# Fitting a helical minibinder to a NADAR family protein

How does a binder cover a greasy patch that has charges around its rim? The site on this NADAR family protein from Gemmiger is largely helical, with alanine, valine, isoleucine and phenylalanine side chains flanked by aspartates, lysines and arginines. Effects on binding are predicted from computer-built interfaces, so neither structures nor outcomes are measurements.

Target sequence: MSKVQITAFTGEYYFLSNYCTCPITIDGLTYRSAEAAFQAAKCSDPIDRAAFCTVPPNVAKAIGRKIKLRDGWEKERDGIMADIIHAKFSQNPGFAQALIDTDDAELIEGNTWNDNYWGMCGCTRCRSEGTKGLNKLGKILMAERARLQAATPAVTEEG

Starting binder, 64 residues in three helices: QEDEEEELRRVFELFAERHGADFARDLKEEFIKVMEERGDDFDDEDPRILQVAVDFLDDLLDEA

Folding the sequences together gives this model.
Amino acid sequence: MSKVQITAFTGEYYFLSNYCTCPITIDGLTYRSAEAAFQAAKCSDPIDRAAFCTVPPNVAKAIGRKIKLRDGWEKERDGIMADIIHAKFSQNPGFAQALIDTDDAELIEGNTWNDNYWGMCGCTRCRSEGTKGLNKLGKILMAERARLQAATPAVTEEG
Amino acid sequence: QEDEEEELRRVFELFAERHGADFARDLKEEFIKVMEERGDDFDDEDPRILQVAVDFLDDLLDEA
Repeated sequence: MSKVQITAFTGEYYFLSNYCTCPITIDGLTYRSAEAAFQAAKCSDPIDRAAFCTVPPNVAKAIGRKIKLRDGWEKERDGIMADIIHAKFSQNPGFAQALIDTDDAELIEGNTWNDNYWGMCGCTRCRSEGTKGLNKLGKILMAERARLQAATPAVTEEG
Repeated sequence: QEDEEEELRRVFELFAERHGADFARDLKEEFIKVMEERGDDFDDEDPRILQVAVDFLDDLLDEA
């Protein structure tokens, strides 16, 4: 039997998206989405990071494209994303349970805007060119799911 | 109490003060590009907020 795949972080799976509204506290600053937290992490100055606490994710992404990257960003961004995802699901018990409830499904961040680093782009060009998305966000989510399942009994009493 | 647009105004004022008018101009251009290139990337977000950001950045740049 094929393993279940969740390939779109929409609808009932929107909680997997970095755009999902949820409070995430990192180093004393509370962001309104994982996307805002991630874009803020590009800044070396905490004053600039704090500005991201009140912006929606689409604004945060645009600002983050223009911010001067802190030294070492390219080497650290995977770990930074993992830390943000860990904080998100550690600090939001309802989302933690929803992540646990995806069991062992493969989590793939499908998109159409050419993000083949964090997800897998399904646009016509990427498909025709054979571009394979790295799905690093999906892999981070599945690692966090495994941590939660190991630390918390995933199954209530059989009914 | 305080709406999302007022919070954005404070953020852009901070960035313009800290990083200068050239940064604010670059940021405005990025918001315009995003609005022209993407529709459904913002399914959960109101695209109107990007236009509000452009309008406010225009106001800040006109004051310079």

Substitutions always refer to the binder. Each trial modifies the working design, the best so far, and is compared with it.

## Trial 1

The substitutions are F15H, R18K, D41P and E45D. Binder F15 rests against target D48, A51, F52, I63 and I67, while R18 pairs with target D45 and D48 and leans on I47. Binder D41 touches target W113, and E45 grazes target Y19.

In terms of binding the target, this set is predicted to be far inferior to the working design. No reliable pose emerges. A polar histidine in the hydrophobic patch is one suspect among several.

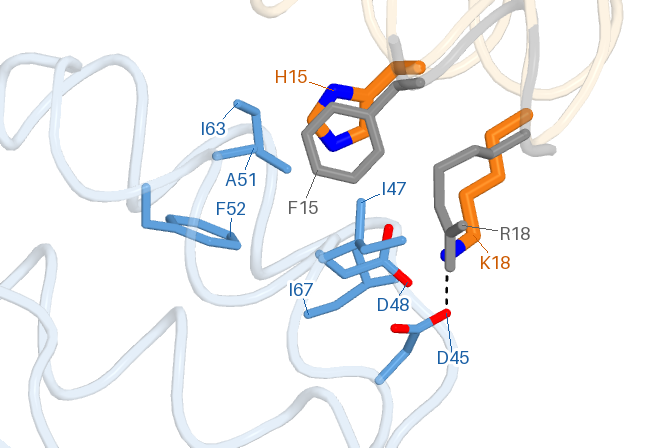
F15H and R18K near target D45, D48, F52 and I63, with old side chains gray, new ones orange and target residues blue. Dashes in these pictures mark polar contacts in a single prediction; only those that persist from model to model count as bonds in the text.

## Trial 2

R18M replaces the arginine that bridges target D45 and D48, and D46E lengthens a helix 3 residue skimming target N58.

The prediction reads: a much worse binder. M18 still meets target I47 but cannot form salt bridges, the likely cost. Binder E46 finds no lasting partner.

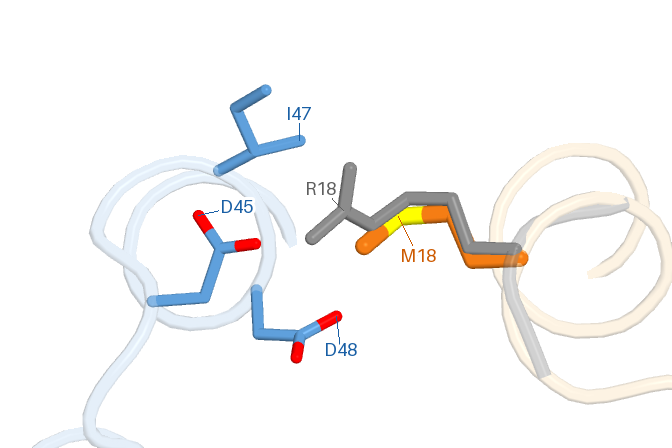
R18M beside target D45, I47 and D48.

## Trial 3

F23L removes a helix 2 ring lying on target K66 and I67. F42L alters a loop residue without steady target contact.

Should both be made, recognition is expected to stay about the same. L23 retains target K66, which binder L27 also reaches, although the binder's phenylalanines 12 and 15 lose target V59 and I67, respectively. The ring at 23 appears dispensable.

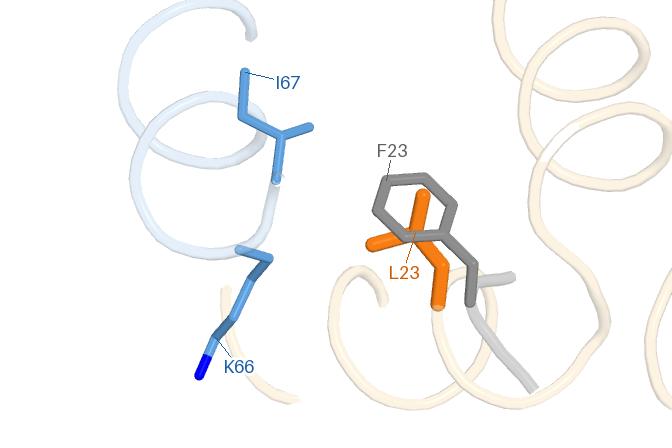
F23L beside target K66 and I67.

## Trial 4

R18D reverses the charge facing target D45 and D48. D44N neutralizes a residue that brushes target Y19.

For binding, the pair is predicted to be inferior to the working design. D18 sits near the like-charged target D48, and binder H19 loses its hydrogen bond there. New packing, including binder N44 on target Y14, may soften the loss.

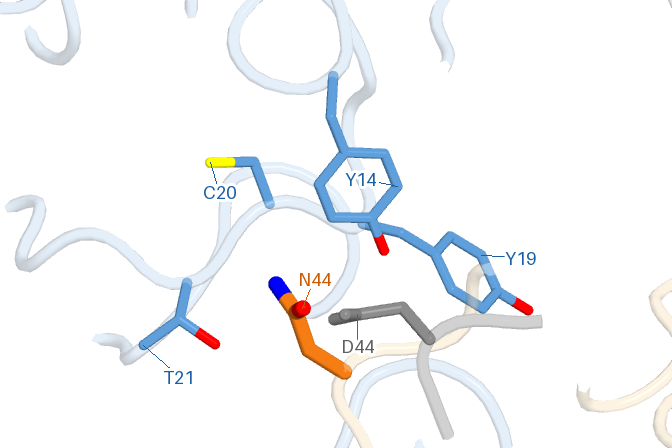
D44N with target Y14, Y19, C20 and T21.

## Trial 5

This trial combines R9Y, D46A, L50M and A53S. Binder L50 lies against target N58, which D46 only grazes; R9 and A53 have no steady partners.

The computed verdict is a better binder, and this becomes the working design. M50 keeps target N58, A46 still grazes it, S53 brushes target V59, and Y9 stays free. These small shifts do not explain the gain.

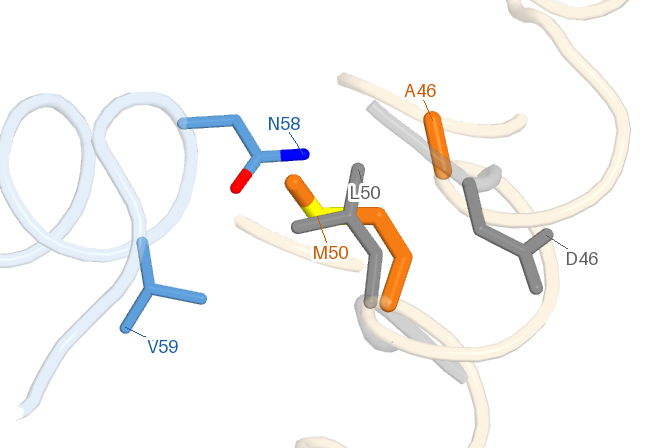
L50M and D46A near target N58 and V59.

## Trial 6

Next come L8F, L14K, E30A and I49V. Binder L8 covers target V59, L14 covers target I47, and I49 skims target P56 and V59. Binder E30 rests on target A62 and forms salt bridges with R65 and K66.

With these in place, recognition is predicted to deteriorate sharply. The complex has no dependable pose, so blame cannot be apportioned.

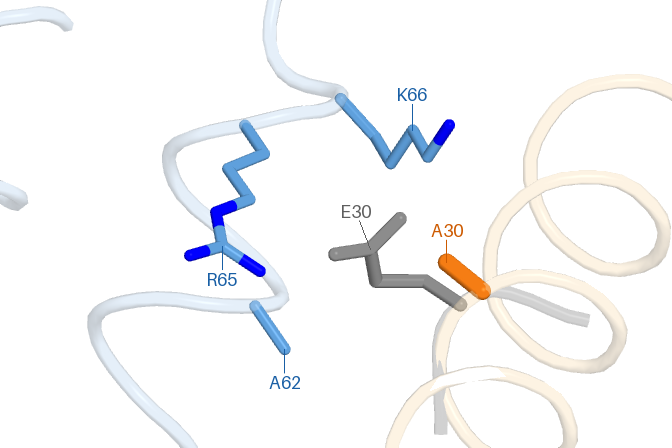
E30A near target A62, R65 and K66, with the variant laid onto the earlier design's pose.

## Trial 7

E30A again removes the carboxylate facing target R65 and K66, now alongside F42M at the unengaged loop position.

In modelled binding, the pair falls below the working design. A30 touches only target K66, and M42 makes no steady contact. The lost salt bridges may matter in this background, where little else holds target R65.

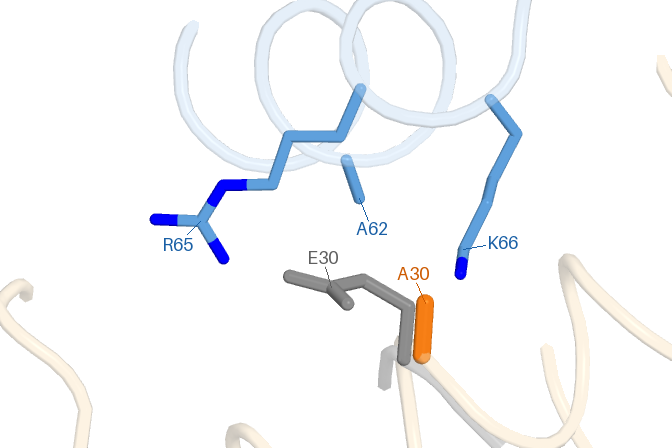
E30A beside target A62, R65 and K66.

## Trial 8

F12I, R18L and F23Y alter binder residues that meet, respectively, target V59, the target's D45, I47 and D48, and target K66 and I67.

The forecast is a much worse binder, with no trustworthy pose. Losing R18 fits the earlier declines, though either ring substitution could contribute.

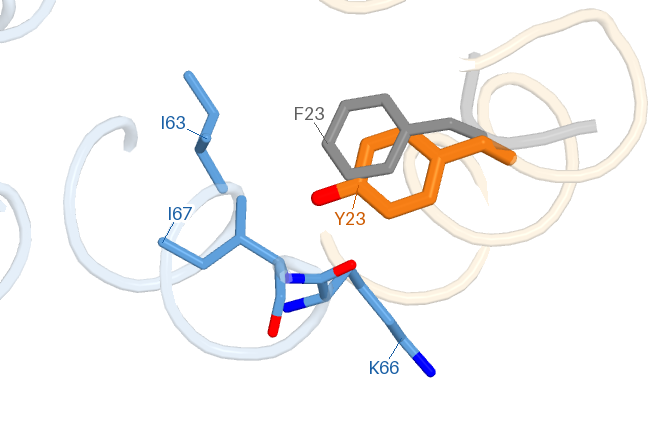
F23Y near target I63, K66 and I67.

## Trial 9

The substitutions are F31V, V34L and F42M. Binder F31 lies on target V59 and A62, V34 just reaches target R65, and F42 has no regular partner.

Should all three be made, recognition is expected to improve, and they are carried forward. V31 only brushes target A62, but L34 spreads across K61, A62 and R65. Binder M42 grazes target N58, while binder E37 gains a salt bridge to target R65. Moving bulk one turn along helix 2 plausibly improves the fit, although no substitution is isolated.

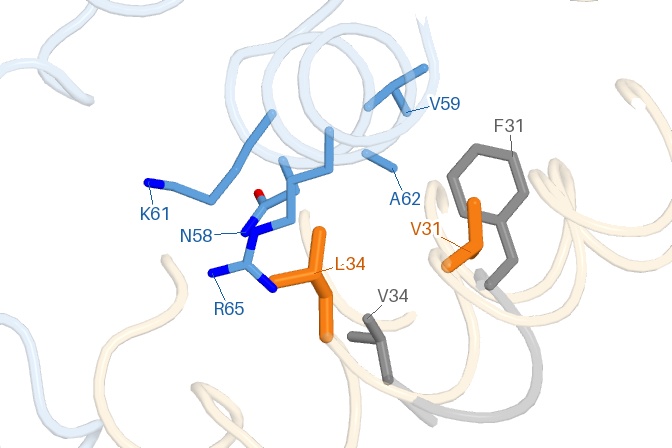
V34L and F31V with target N58, V59, K61, A62 and R65.

## Trial 10

L8D places a charge where leucine covers target V59. R38V shortens an arginine that hydrogen-bonds to target Y19, rests on Y19 and W113, and approaches the like-charged K61.

As a binder, this variant is predicted to be far inferior to the working design. D8 pairs with target R32, but binder E7 loses that salt bridge, and V38 loses hold of the target. Trading one ion pair for another probably cannot repay the lost packing.

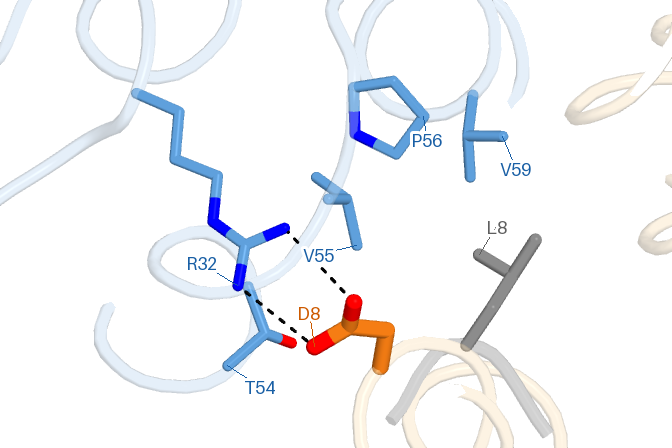
L8D among target R32, T54, V55, P56 and V59.

## Trial 11

H19Y replaces a histidine that hydrogen-bonds to target D48 and touches I67. R38E reverses the charge beside target Y19, K61 and W113.

The prediction is an essentially neutral change. The binder's new tyrosine keeps both partners. Binder E38 hydrogen-bonds to target Y19 and N58 but gives up W113. Hydrogen bonding may matter more than side-chain identity at these positions.

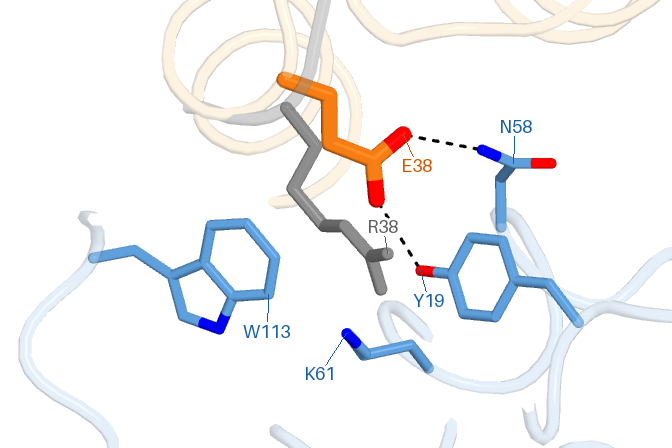
R38E with target Y19, N58, K61 and W113.

## Trial 12

E13S in helix 1 and P47L in helix 3 change residues with no steady target contact.

Should they be made, recognition is predicted to improve, so both join the working design. Neither new residue engages the target, but binder M42 now settles against target N58. The effect may be indirect, perhaps through a change in helix 3 once its proline is gone.

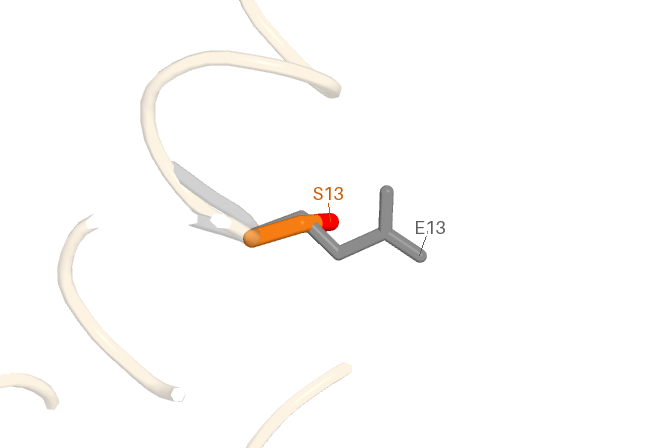
E13S, with no target residue close enough to be drawn.

## Trial 13

This set is E7R, K33R, L34V and M50A. Binder E7 pairs with target R32 and touches T54. Binder K33 is free, L34 spans target K61, A62 and R65, and M50 meets target N58.

Its expected binding is far below that of the working design. Binder R7 now approaches target R32, and binder R33 approaches target K66, both like-charge pairings. V34 loses target R65, and A50 barely reaches the surface. Repulsion and thinner packing may both count, despite a new salt bridge from binder E4 to target R32.

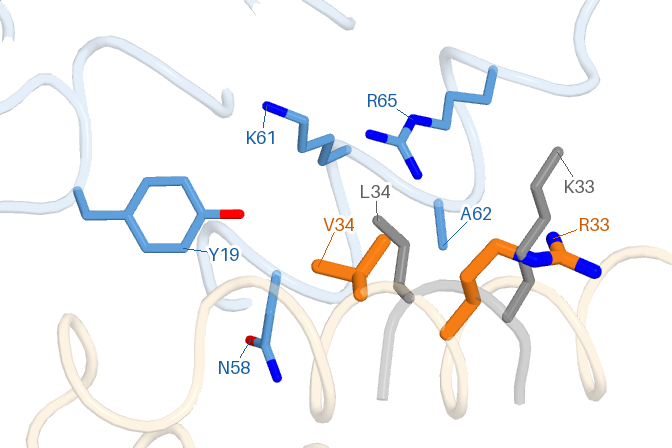
L34V and K33R near target Y19, N58, K61, A62 and R65.

## Trial 14

R18L, F23W, D26K and M50V come together. Binder R18 holds the target's aspartates, F23 and D26 lie against target K66, and M50 touches target N58.

The computed verdict is a far worse binder. No convincing pose forms. Removing R18 and putting lysine beside target K66 are both plausible causes.

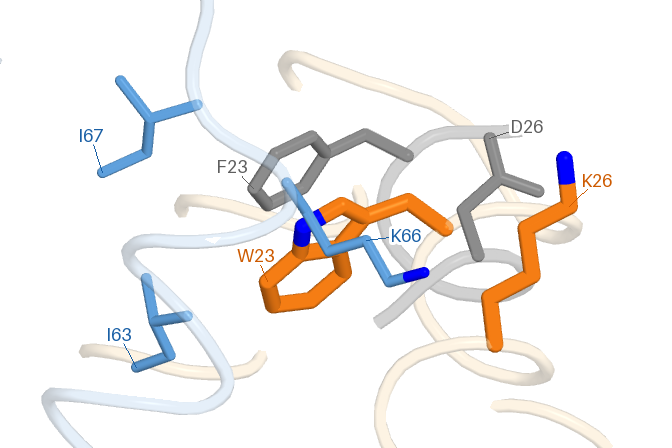
F23W and D26K near target I63, K66 and I67.

## Trial 15

E30A removes the salt bridges to target R65 and K66, while D40R and E63K reverse charges that have no steady target partner.

With these substitutions, recognition is expected to continue roughly unaltered. A30 still contacts target A62 and K66. Unlike in trial 7, the starting point has binder E37 paired with target R65, which may make the carboxylate at 30 less necessary; the other substitutions could also compensate.

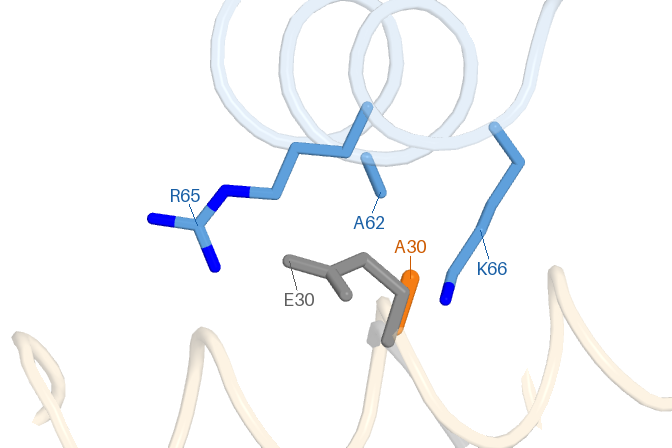
E30A beside target A62, R65 and K66.

## Trial 16

D26N neutralizes a residue resting on target K66. D40R and D55R alter positions that do not engage the target.

For binding, the set is predicted to be on par with the working design. N26 keeps its contact, suggesting that negative charge is optional there. The arginines stay free, and binder D41 slips off target W113 without evident cost.

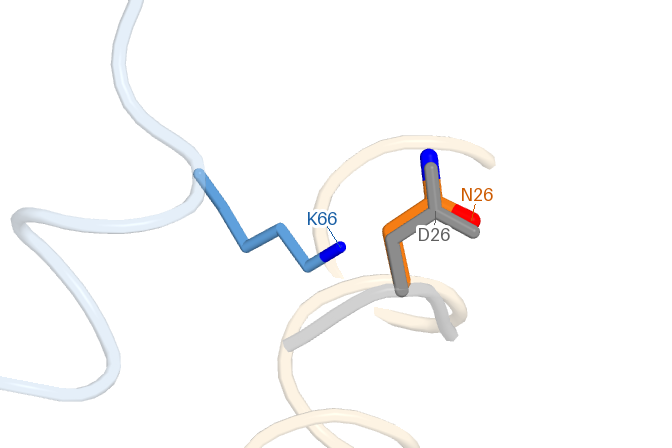
D26N beside target K66.

## Trial 17

The substitutions are E7A, M42F and S53A. Binder E7 pairs with target R32 and touches T54, M42 lies on target N58, and S53 skims target V59.

The forecast is a much worse binder. A7 merely grazes target T54, F42 meets target Y19 and N58, and A53 still skims target V59. The missing salt bridge is a likely cause, but two earlier retained substitutions are also undone.

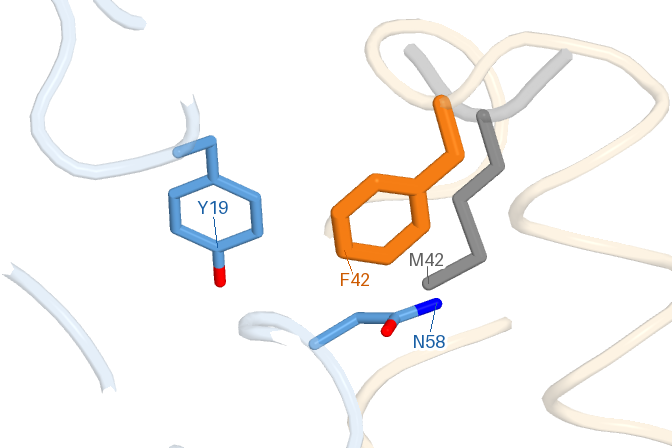
M42F with target Y19 and N58.

## Trial 18

F15L shrinks the ring in the target's hydrophobic patch. E30K and E37Y replace the glutamates that pair with target R65 and, for E30, K66.

Should these be made, recognition is predicted to deteriorate greatly. L15 retains only target A51 and I63, K30 touches only target K66, and Y37 has no stable partner. Packing and charge pairing both suffer, and either could explain the decline.

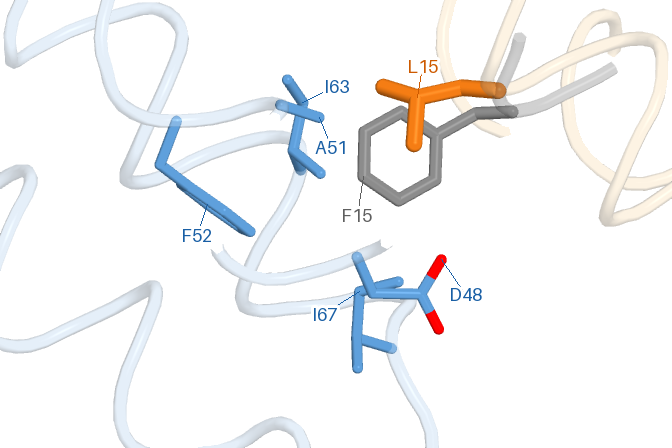
F15L among target D48, A51, F52, I63 and I67.

## Trial 19

L27V, E30K, L34I and E37P all lie in helix 2. Binder L27 covers target A62 and I63, L34 spans target K61, A62 and R65, and both glutamates pair with target R65.

In modelled binding, the variant is far inferior to the working design. V27 keeps its partners and adds target K66, but K30 faces the positive target R65, I34 retains only target A62, and P37 disengages. Proline may also distort the helix.

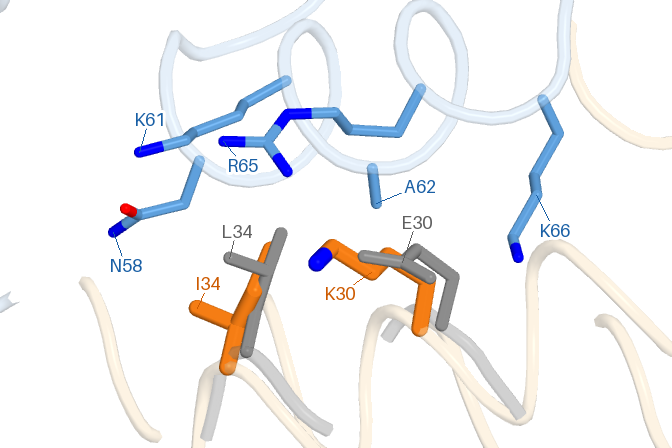
E30K and L34I with target N58, K61, A62, R65 and K66.

## What this target wants from a binder

The best design is that of trial 12, carrying R9Y, E13S, F31V, V34L, F42M, D46A, P47L, L50M and A53S. It is predicted to bind far better than the start, with a confidently modelled interface.

Final sequence: QEDEEEELYRVFSLFAERHGADFARDLKEEVIKLMEERGDDMDDEALRIMQVSVDFLDDLLDEA

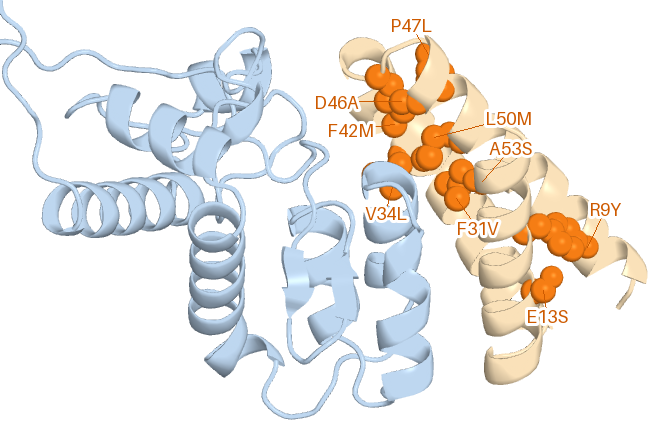
The final complex, with the target pale blue, the binder pale orange and side chains that differ from the start as orange spheres.

The predictions favor a hydrophobic face on binder helices 1 and 2. L8, V11, F12, L14, F15 and L27 cover the target surface from I47 to I67, with the F15 ring reaching most widely. Leucine at 34, with valine at 31, appears to suit target K61, A62 and R65, while binder M42 and M50 rest on target N58.

At the rim, they favor arginine at binder position 18 for target D45 and D48, glutamate at 7 for target R32, and an acid at 30 or 37, as both are in the final design, for the target's R65 and K66 region. Binder positions 19 and 38 seem to accept other hydrogen-bonding side chains, 23 accepts leucine, and 26 accepts asparagine.

The predictions disfavor replacing R18, shrinking F15, putting charge on the hydrophobic face, and setting positive residues against target R32, R65 or K66. Because every trial combines substitutions, these preferences are inferences from recurring patterns.